The target is the flagellar biosynthesis regulatory protein FlaF from Alphaproteobacteria.

Target sequence: MSNSSTTDRIKISVDLANAGSRDELIDDMALPFLDLAEKIEAARLNKADGETWQAIFETNLFLWRFISHFLPHHFGEDVTPETRELLSRISQFMTKVTVALADRDAKDPELLEKIVNLNLNMCDQILAMRGRLSEK

Starting nanobody, numbered sequentially along the chain: QLQLVESGGGLVQPGGSLRLSCEASGFIIYDYITYWYRQAPGKQRELVAFISALDRAYYADSVKGRFTISRDNAKNTVYLQMNSLRPEDTAIYYCVTFDWDGLNFSRYWGKGTPVTVSS

Structure prediction before any mutation:
Amino acid sequence: MSNSSTTDRIKISVDLANAGSRDELIDDMALPFLDLAEKIEAARLNKADGETWQAIFETNLFLWRFISHFLPHHFGEDVTPETRELLSRISQFMTKVTVALADRDAKDPELLEKIVNLNLNMCDQILAMRGRLSEK
Amino acid sequence: QLQLVESGGGLVQPGGSLRLSCEASGFIIYDYITYWYRQAPGKQRELVAFISALDRAYYADSVKGRFTISRDNAKNTVYLQMNSLRPEDTAIYYCVTFDWDGLNFSRYWGKGTPVTVSS
Repeated sequence: MSNSSTTDRIKISVDLANAGSRDELIDDMALPFLDLAEKIEAARLNKADGETWQAIFETNLFLWRFISHFLPHHFGEDVTPETRELLSRISQFMTKVTVALADRDAKDPELLEKIVNLNLNMCDQILAMRGRLSEK
Repeated sequence: QLQLVESGGGLVQPGGSLRLSCEASGFIIYDYITYWYRQAPGKQRELVAFISALDRAYYADSVKGRFTISRDNAKNTVYLQMNSLRPEDTAIYYCVTFDWDGLNFSRYWGKGTPVTVSS
């Protein structure tokens, strides 16, 4: 397991450029969104503490900021100006909801559901770049 | 030490079935997205299926309707049930988990289990 955040971020960029296949590169971009959506669902069901929620929201905000720059930079042919603007708006939304939820004891279920659905949709959109996977 | 061990591969005739197993040790498999990749001779590895921590399952178009991914949490094991096997399913099948801590990606790969579909 990796144990360094700054060095591993640089390594991740290099590893994505040197991925063994396009499917591996696409999975690296897509699967964190699925994983984080499911961590949000699990944290709600398990009534996670505030420290756990803070880690989830900070990680989610980092992920959305990362993809909003990485996807247009490395896959610009597949990203329209409209999609680029949408990614920017979602990143701003994630910033706002992170602030709004940070100090609350009860997390607004409607906001959580929106975050989950945005993350699941982002995963689906990235996976569609490789070709279609059939969902069971 | 973290390990994934595949088993259940072998020689089978077209139309037959196999169930592959992937047992994890050193970590809890249901905390992670687990996937099966396969690699035929001379080809790049390709995704077959994955299962998420909350049991969302995804399949490549070439295997949908024939393959089923599942998990037994008590046994710390992910399965790939392969039905209606075809010669083009011949490959080494790898179990892989995705580990991500918000900034770092890593994969834990099994050794692979060979599957040969021929008459």

All structures here, and every gain, loss or tie in binding, are computational estimates rather than measurements.

## Step 1: Asn104Lys

Asn104, in the binder's CDR3, only grazes target Arg9 and Ile12. With Asn104Lys, the binder is predicted to bind about as strongly as the starting design. The lysine finds no lasting partner, so probably little is lost or gained. The start remains the baseline, the best design so far, on which the next step builds.

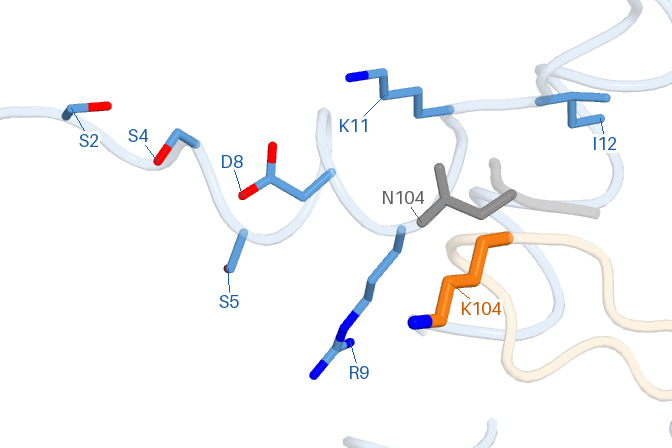
Asn104Lys near target Arg9 and Ile12, with the old side chain in gray, the new one in orange and target residues in blue. Here and below, any dashes link polar atoms that lie close in one sampled model; the text follows the consensus of the predictions, so the two can differ.

## Step 2: Ala53Pro and Trp100Ser

Ala53 in CDR2 makes a backbone hydrogen bond to target Glu38, and Trp100 in CDR3 rests against target Pro32 and Thr59. Modeled together, Ala53Pro and Trp100Ser appear to enhance binding greatly, and both enter the baseline.

Pro53 hardly reaches Glu38, while the Ser100 backbone hydrogen-bonds to target Lys39. The binder also shifts, giving its framework residues Tyr37, Gln44 and Leu47 new contacts around target Arg22 and Asp23. Removing the bulky indole may let it settle better, though neither substitution can be credited alone.

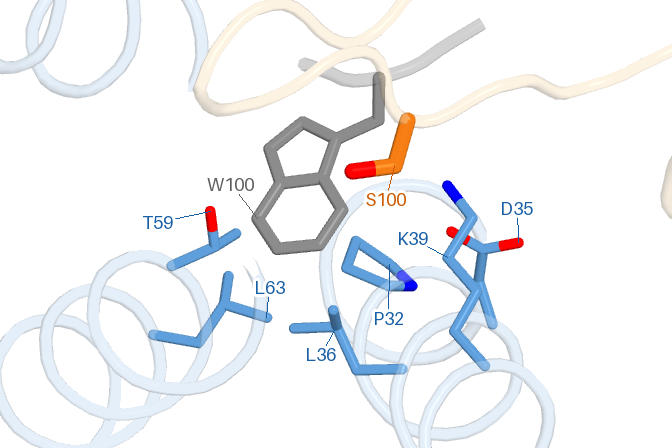
Trp100Ser with target Pro32, Asp35, Lys39 and Thr59.

## Step 3: Gly102Asp

Gly102 in CDR3 just brushes target Thr59. The predicted consequence of Gly102Asp for complex formation is a large loss, so the glycine stays.

The aspartate makes only marginal contact with target Asp8. Binder Leu47 leaves target Asp23, although binder Phe105 picks up target Ile12. The loop may need glycine's backbone freedom, or the added charge may sit poorly near Asp8.

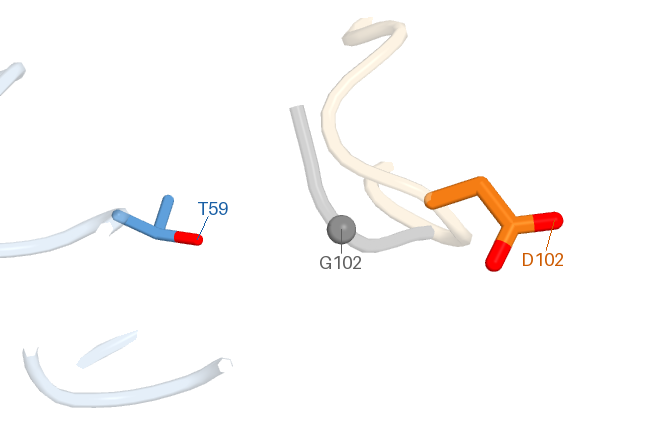
Gly102Asp beside target Thr59.

## Step 4: Ser52Tyr

Ser52 in CDR2 lies against target Leu34 and hydrogen-bonds to target Glu38. After Ser52Tyr, predicted binding is sharply reduced, and the baseline stands. The variant cannot be placed reliably, so its contacts are unknown. A plausible explanation is that a site suited to a small hydroxyl has no room for a phenol ring.

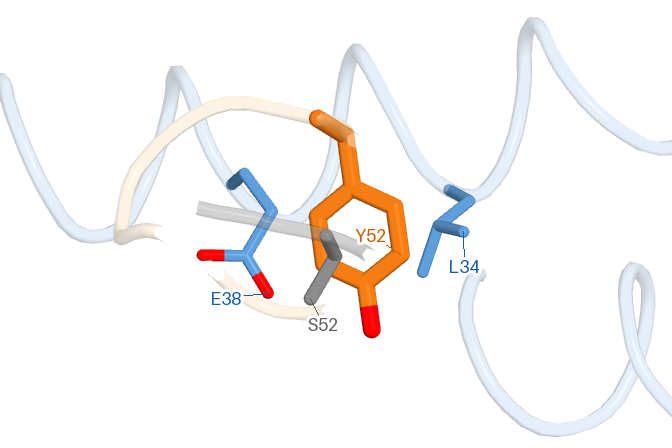
Ser52Tyr with target Leu34 and Glu38.

## Step 5: Leu103Gly

Leu103 in CDR3 touches target Arg9, Thr59 and Phe62. The model says Leu103Gly leaves the interface about as strong as before, and the baseline keeps leucine. Glycine holds none of those contacts, which suggests that they contribute little or that added flexibility offsets their loss.

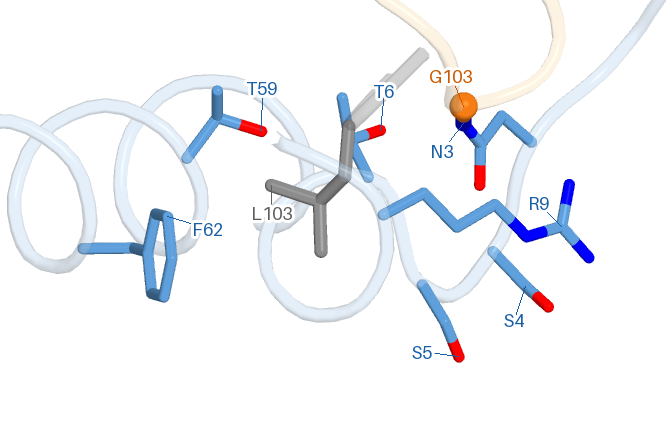
Leu103Gly near target Arg9, Thr59 and Phe62.

## Step 6: Asp101Val

Asp101 in CDR3 has no stable contact with the target. The Asp101Val variant is predicted to bind far more weakly than the baseline and is dropped.

Valine settles against target Lys39 and the binder moves. Despite some new packing elsewhere, binder Tyr37, Gln44 and Arg45 lose hydrogen bonds to the target stretch from Ser21 to Asp23. A hydrophobic, beta-branched residue may reshape CDR3 unfavorably.

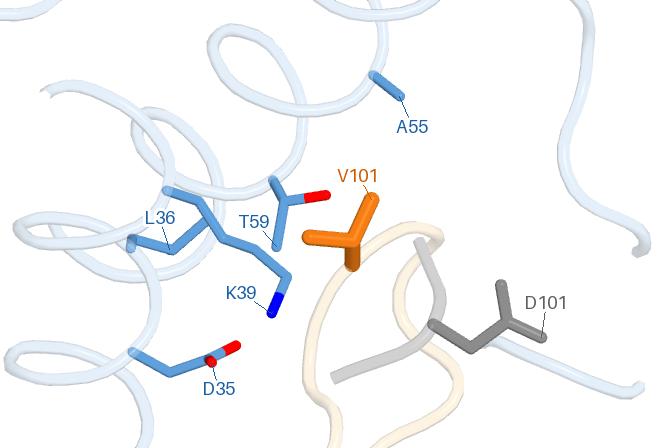
Asp101Val with target Asp35, Leu36 and Lys39.

## Step 7: Ser100Arg

Binder Ser100 hydrogen-bonds through its backbone to target Lys39. Here the modeled substitution is Ser100Arg, and it appears to impair binding severely, so serine is retained.

No dependable bound arrangement emerges. Arginine would bring bulk and positive charge close to Lys39. Since the tryptophan-bearing start also fares much worse, a preference for a small residue here is a reasonable inference.

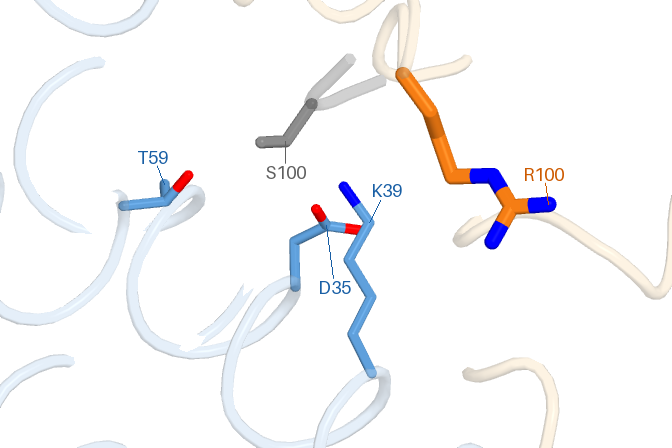
Ser100Arg with target Asp35, Lys39 and Thr59.

## Step 8: Arg56Ile

Arg56 in CDR2 forms salt bridges with target Glu38 and Glu41 and leans on target Leu120. For complex formation, Arg56Ile means a large computed loss, and it is not kept.

The binder's placement becomes too uncertain to read new contacts. Isoleucine has neither the charge nor the reach to pair with those glutamates, which likely accounts for the result.

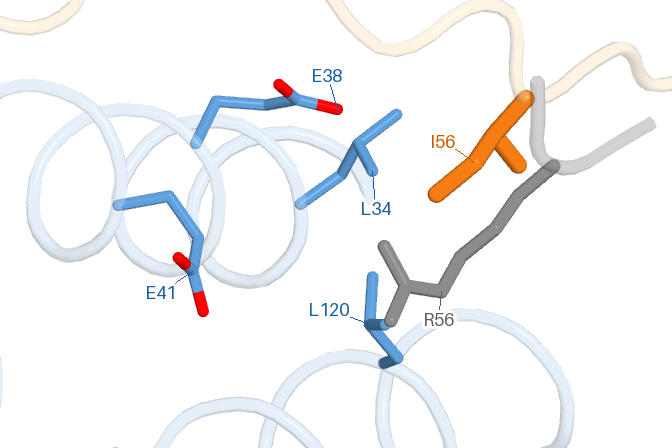
Arg56Ile with target Glu38, Glu41 and Leu120.

## Step 9: Ala57Ile

Ala57 in CDR2 makes no persistent target contact in the baseline. Predicted binding after Ala57Ile is improved, and this variant becomes the baseline.

Isoleucine does not engage the target either, although binder Phe105, over in CDR3, gains packing against target Ile12. The local contacts do not explain the improvement, and the effect may be indirect.

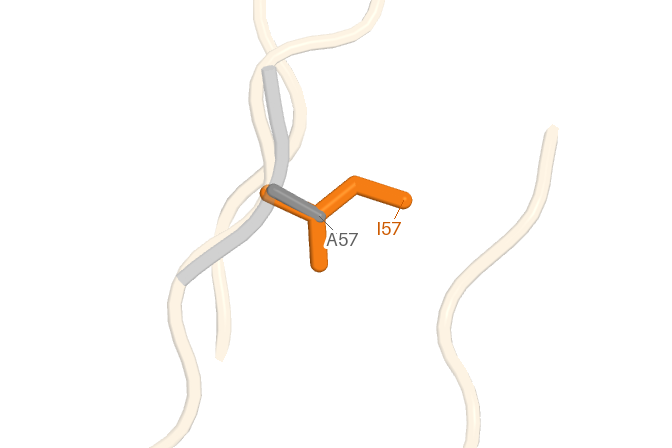
Ala57Ile, with no target residue close enough to be drawn.

## Step 10: Phe50Tyr and Arg107Lys

Phe50 in CDR2 sits on target Leu31, Leu34 and Leu127, while Arg107 in CDR3 forms salt bridges with target Glu24 and Asp28. According to the model, Phe50Tyr with Arg107Lys weakens the interface, so neither is carried forward.

Tyrosine keeps the leucine contacts, and lysine keeps the salt bridges but not arginine's packing against Glu24. Some contacts form elsewhere, but binder Ile33 loses target Leu31, and binder Tyr37 and Arg45 lose hydrogen bonds. The cost could come from a hydroxyl on a greasy patch, the missing guanidinium, or both.

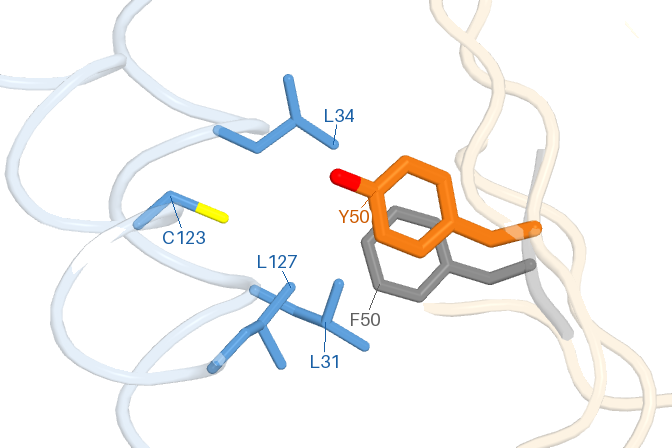
Phe50Tyr with target Leu31, Leu34 and Leu127.

## Step 11: Leu54Tyr

Leu54 in CDR2 lies along target Glu38 and Glu41, with a backbone hydrogen bond to Glu38. The Leu54Tyr variant is expected to bind about as well as the baseline, which stays. Tyrosine reproduces these contacts, suggesting that the backbone matters more here than the identity of the side chain.

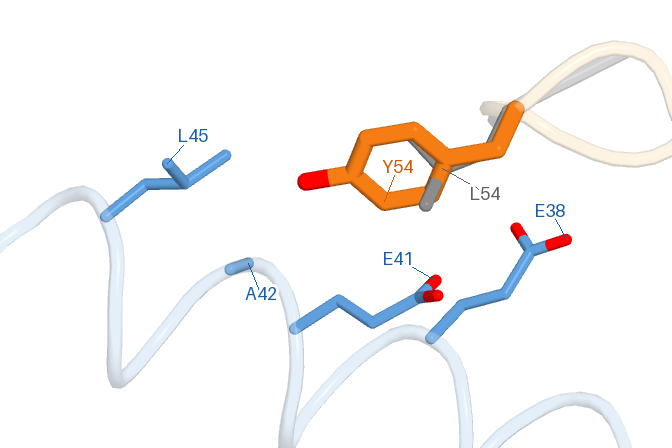
Leu54Tyr with target Glu38, Glu41, Ala42 and Leu45.

## Step 12: Asp55Gly and Asp101Val

Neither Asp55 in CDR2 nor Asp101 in CDR3 touches the target consistently. Modeled as a pair, Asp55Gly and Asp101Val appear to impair binding, and both aspartates stay.

The new residues also lack stable contacts, while binder Tyr37 trades its hydrogen bond to the target Asp23 backbone for packing against target Asp27. That bond also disappears in step 6, so valine may again be disturbing the loop, though Asp55Gly is not tested alone.

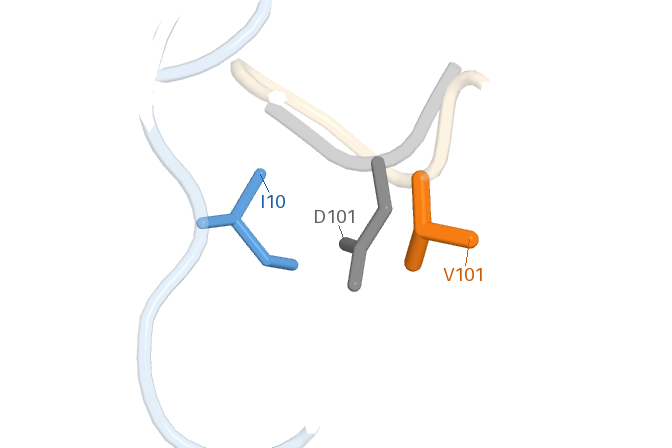
Asp101Val with target Ile10.

## Step 13: Asp99Phe

Asp99 in CDR3 forms a salt bridge with target Lys39. The computed effect of Asp99Phe on complex formation is a gain, and it joins the baseline.

Phenylalanine has no lasting target contact. Binder Tyr37 gains a hydrogen bond to the target Glu24 backbone, and binder Leu47 meets target Asp27. Meanwhile, binder Arg45 loses its salt bridge to Glu24, and binder Ser100 its backbone bond to Lys39. These mixed changes give no clear explanation, though the loop may be seated differently.

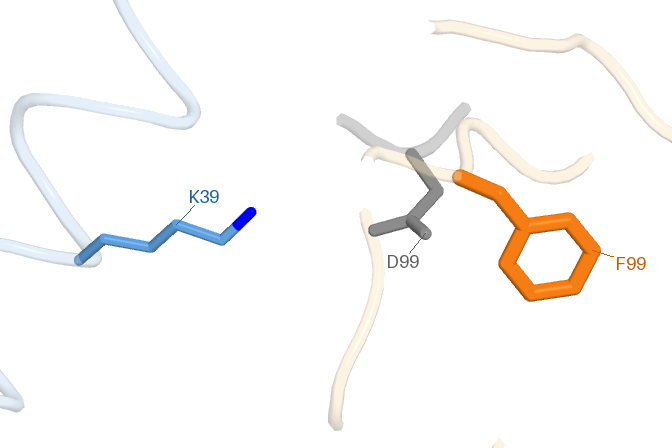
Asp99Phe beside target Lys39.

## Step 14: Leu54Gln and Leu103Phe

Binder Leu54 rests on target Glu38 and Glu41, and binder Leu103 on target Thr59 and Phe62. After Leu54Gln and Leu103Phe, predicted binding is essentially unchanged, so the baseline keeps both leucines.

Glutamine adds a hydrogen bond to the Glu38 backbone, and phenylalanine extends to target Glu58. Together with steps 5 and 11, this suggests tolerant positions where extra contacts buy little.

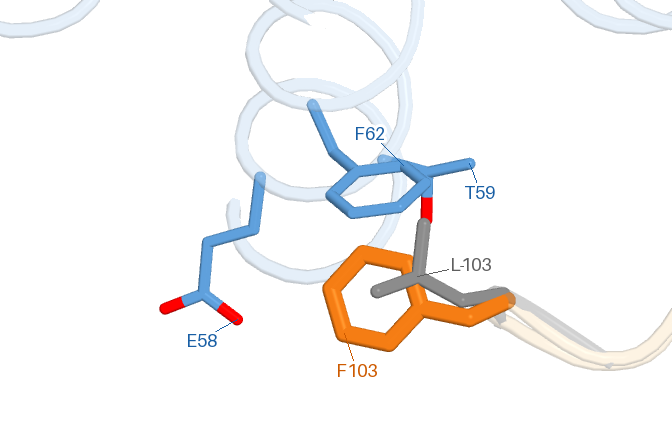
Leu103Phe with target Glu58, Thr59 and Phe62.

## Step 15: Phe50Val and Ser106Gly

Binder Phe50 covers target Leu31, Leu34 and Leu127, whereas Ser106 in CDR3 only skims the target from Thr7 to Ile10. The model finds that Phe50Val with Ser106Gly weakens the interface, and the pair is set aside.

Valine loses Leu127 and scarcely reaches the other leucines, while glycine remains peripheral. Among other rearrangements, binder Tyr58 moves onto Leu34 and binder Ile33 comes off Leu31. Poorer coverage of the leucine patch is the likelier cause, but the glycine may contribute.

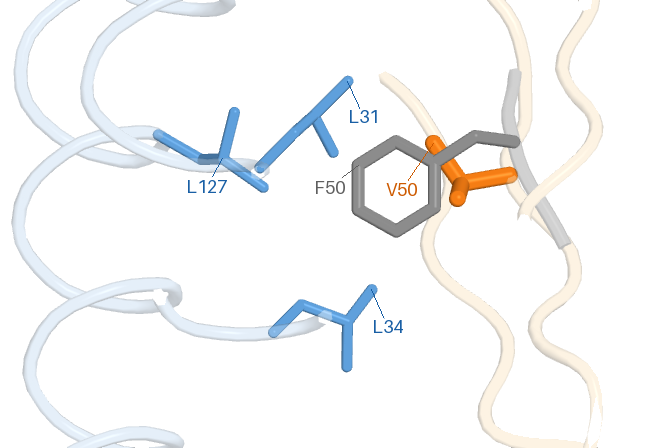
Phe50Val with target Leu31, Leu34 and Leu127.

## Step 16: Phe98Ser and Arg107His

In CDR3, Phe98 nestles among target Ile10, Leu31, Pro32 and Asp35. Binder Arg107 forms salt bridges with target Asp8, Glu24 and Asp28, pairs its backbone with Asp8 and touches Ile10. With Phe98Ser and Arg107His, the binder is predicted to bind far more weakly than the baseline, and neither is kept.

Neither new residue holds a stable contact. Serine cannot replace a ring's nonpolar surface, and histidine is shorter than arginine and mostly neutral. Both losses probably matter, but their shares cannot be separated.

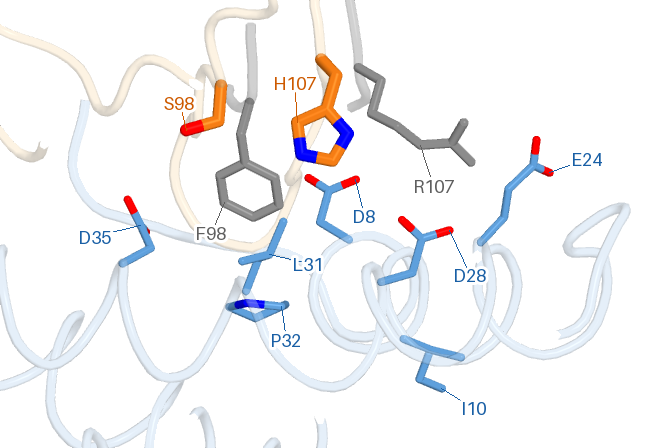
Phe98Ser and Arg107His with target Asp8, Ile10, Glu24, Asp28, Leu31, Pro32 and Asp35.

## Step 17: Tyr58Gln

Tyr58 in CDR2 lies against target Leu127 and Arg130 and hydrogen-bonds to the latter. When modeled, Tyr58Gln appears to leave binding largely unaffected, and the baseline stands. Glutamine keeps Leu127 but gives up Arg130, and binder Leu47 slips off target Asp27, so those lost contacts seem dispensable.

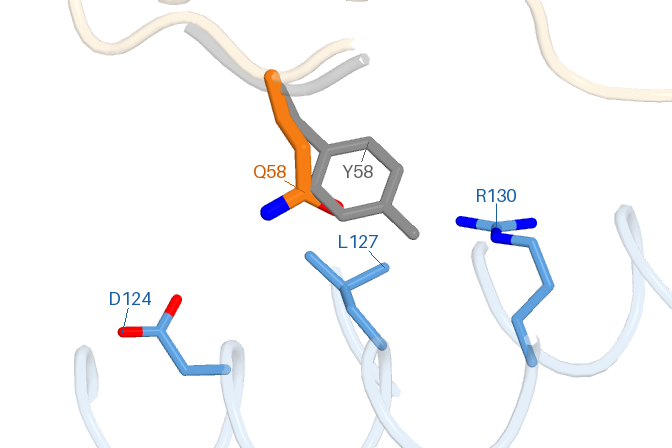
Tyr58Gln with target Asp124, Leu127 and Arg130.

## The best design and what the predictions favor

The best design is the step 13 variant, carrying Ala53Pro, Ala57Ile, Asp99Phe and Trp100Ser. It is predicted to bind far better than the start, with a confidently modeled interface.

Final sequence: QLQLVESGGGLVQPGGSLRLSCEASGFIIYDYITYWYRQAPGKQRELVAFISPLDRIYYADSVKGRFTISRDNAKNTVYLQMNSLRPEDTAIYYCVTFFSDGLNFSRYWGKGTPVTVSS

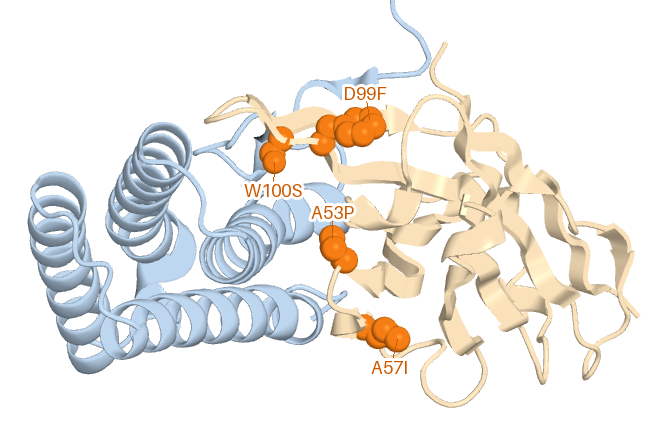
The final complex, with the target in pale blue, the binder in pale orange and side chains that differ from the start as orange spheres.

The predictions favor a binder that covers FlaF's hydrophobic patch and pairs with the acidic residues around it. That means phenylalanine at binder position 50 over target Leu31, Leu34 and Leu127, and another at 98 against target Ile10, Leu31 and Pro32. It also means arginine at binder position 56 for target Glu38 and Glu41, and at 107 for target Asp8, Glu24 and Asp28. The evidence is most direct for Arg56, since the others change only in pairs.

On the binder, small residues are favored at Ser52, Ser100 and Gly102, along with aspartate at 101. Ile57 and Phe99 seem to help indirectly, while positions 54, 58, 103 and 104 tolerate the alternatives tried. In the final model, framework Tyr37, Gln44, Arg45 and Leu47 hold the target between Ser21 and Asp27, and binder Phe105, Arg107 and Trp109 pair backbones with the target's N-terminal stretch.

The predictions argue against bulk at binder positions 52 and 100, valine at 101, aspartate at 102, and removal of the central rings or arginines. Even conservative swaps at 50 and 107, made together, lower predicted binding.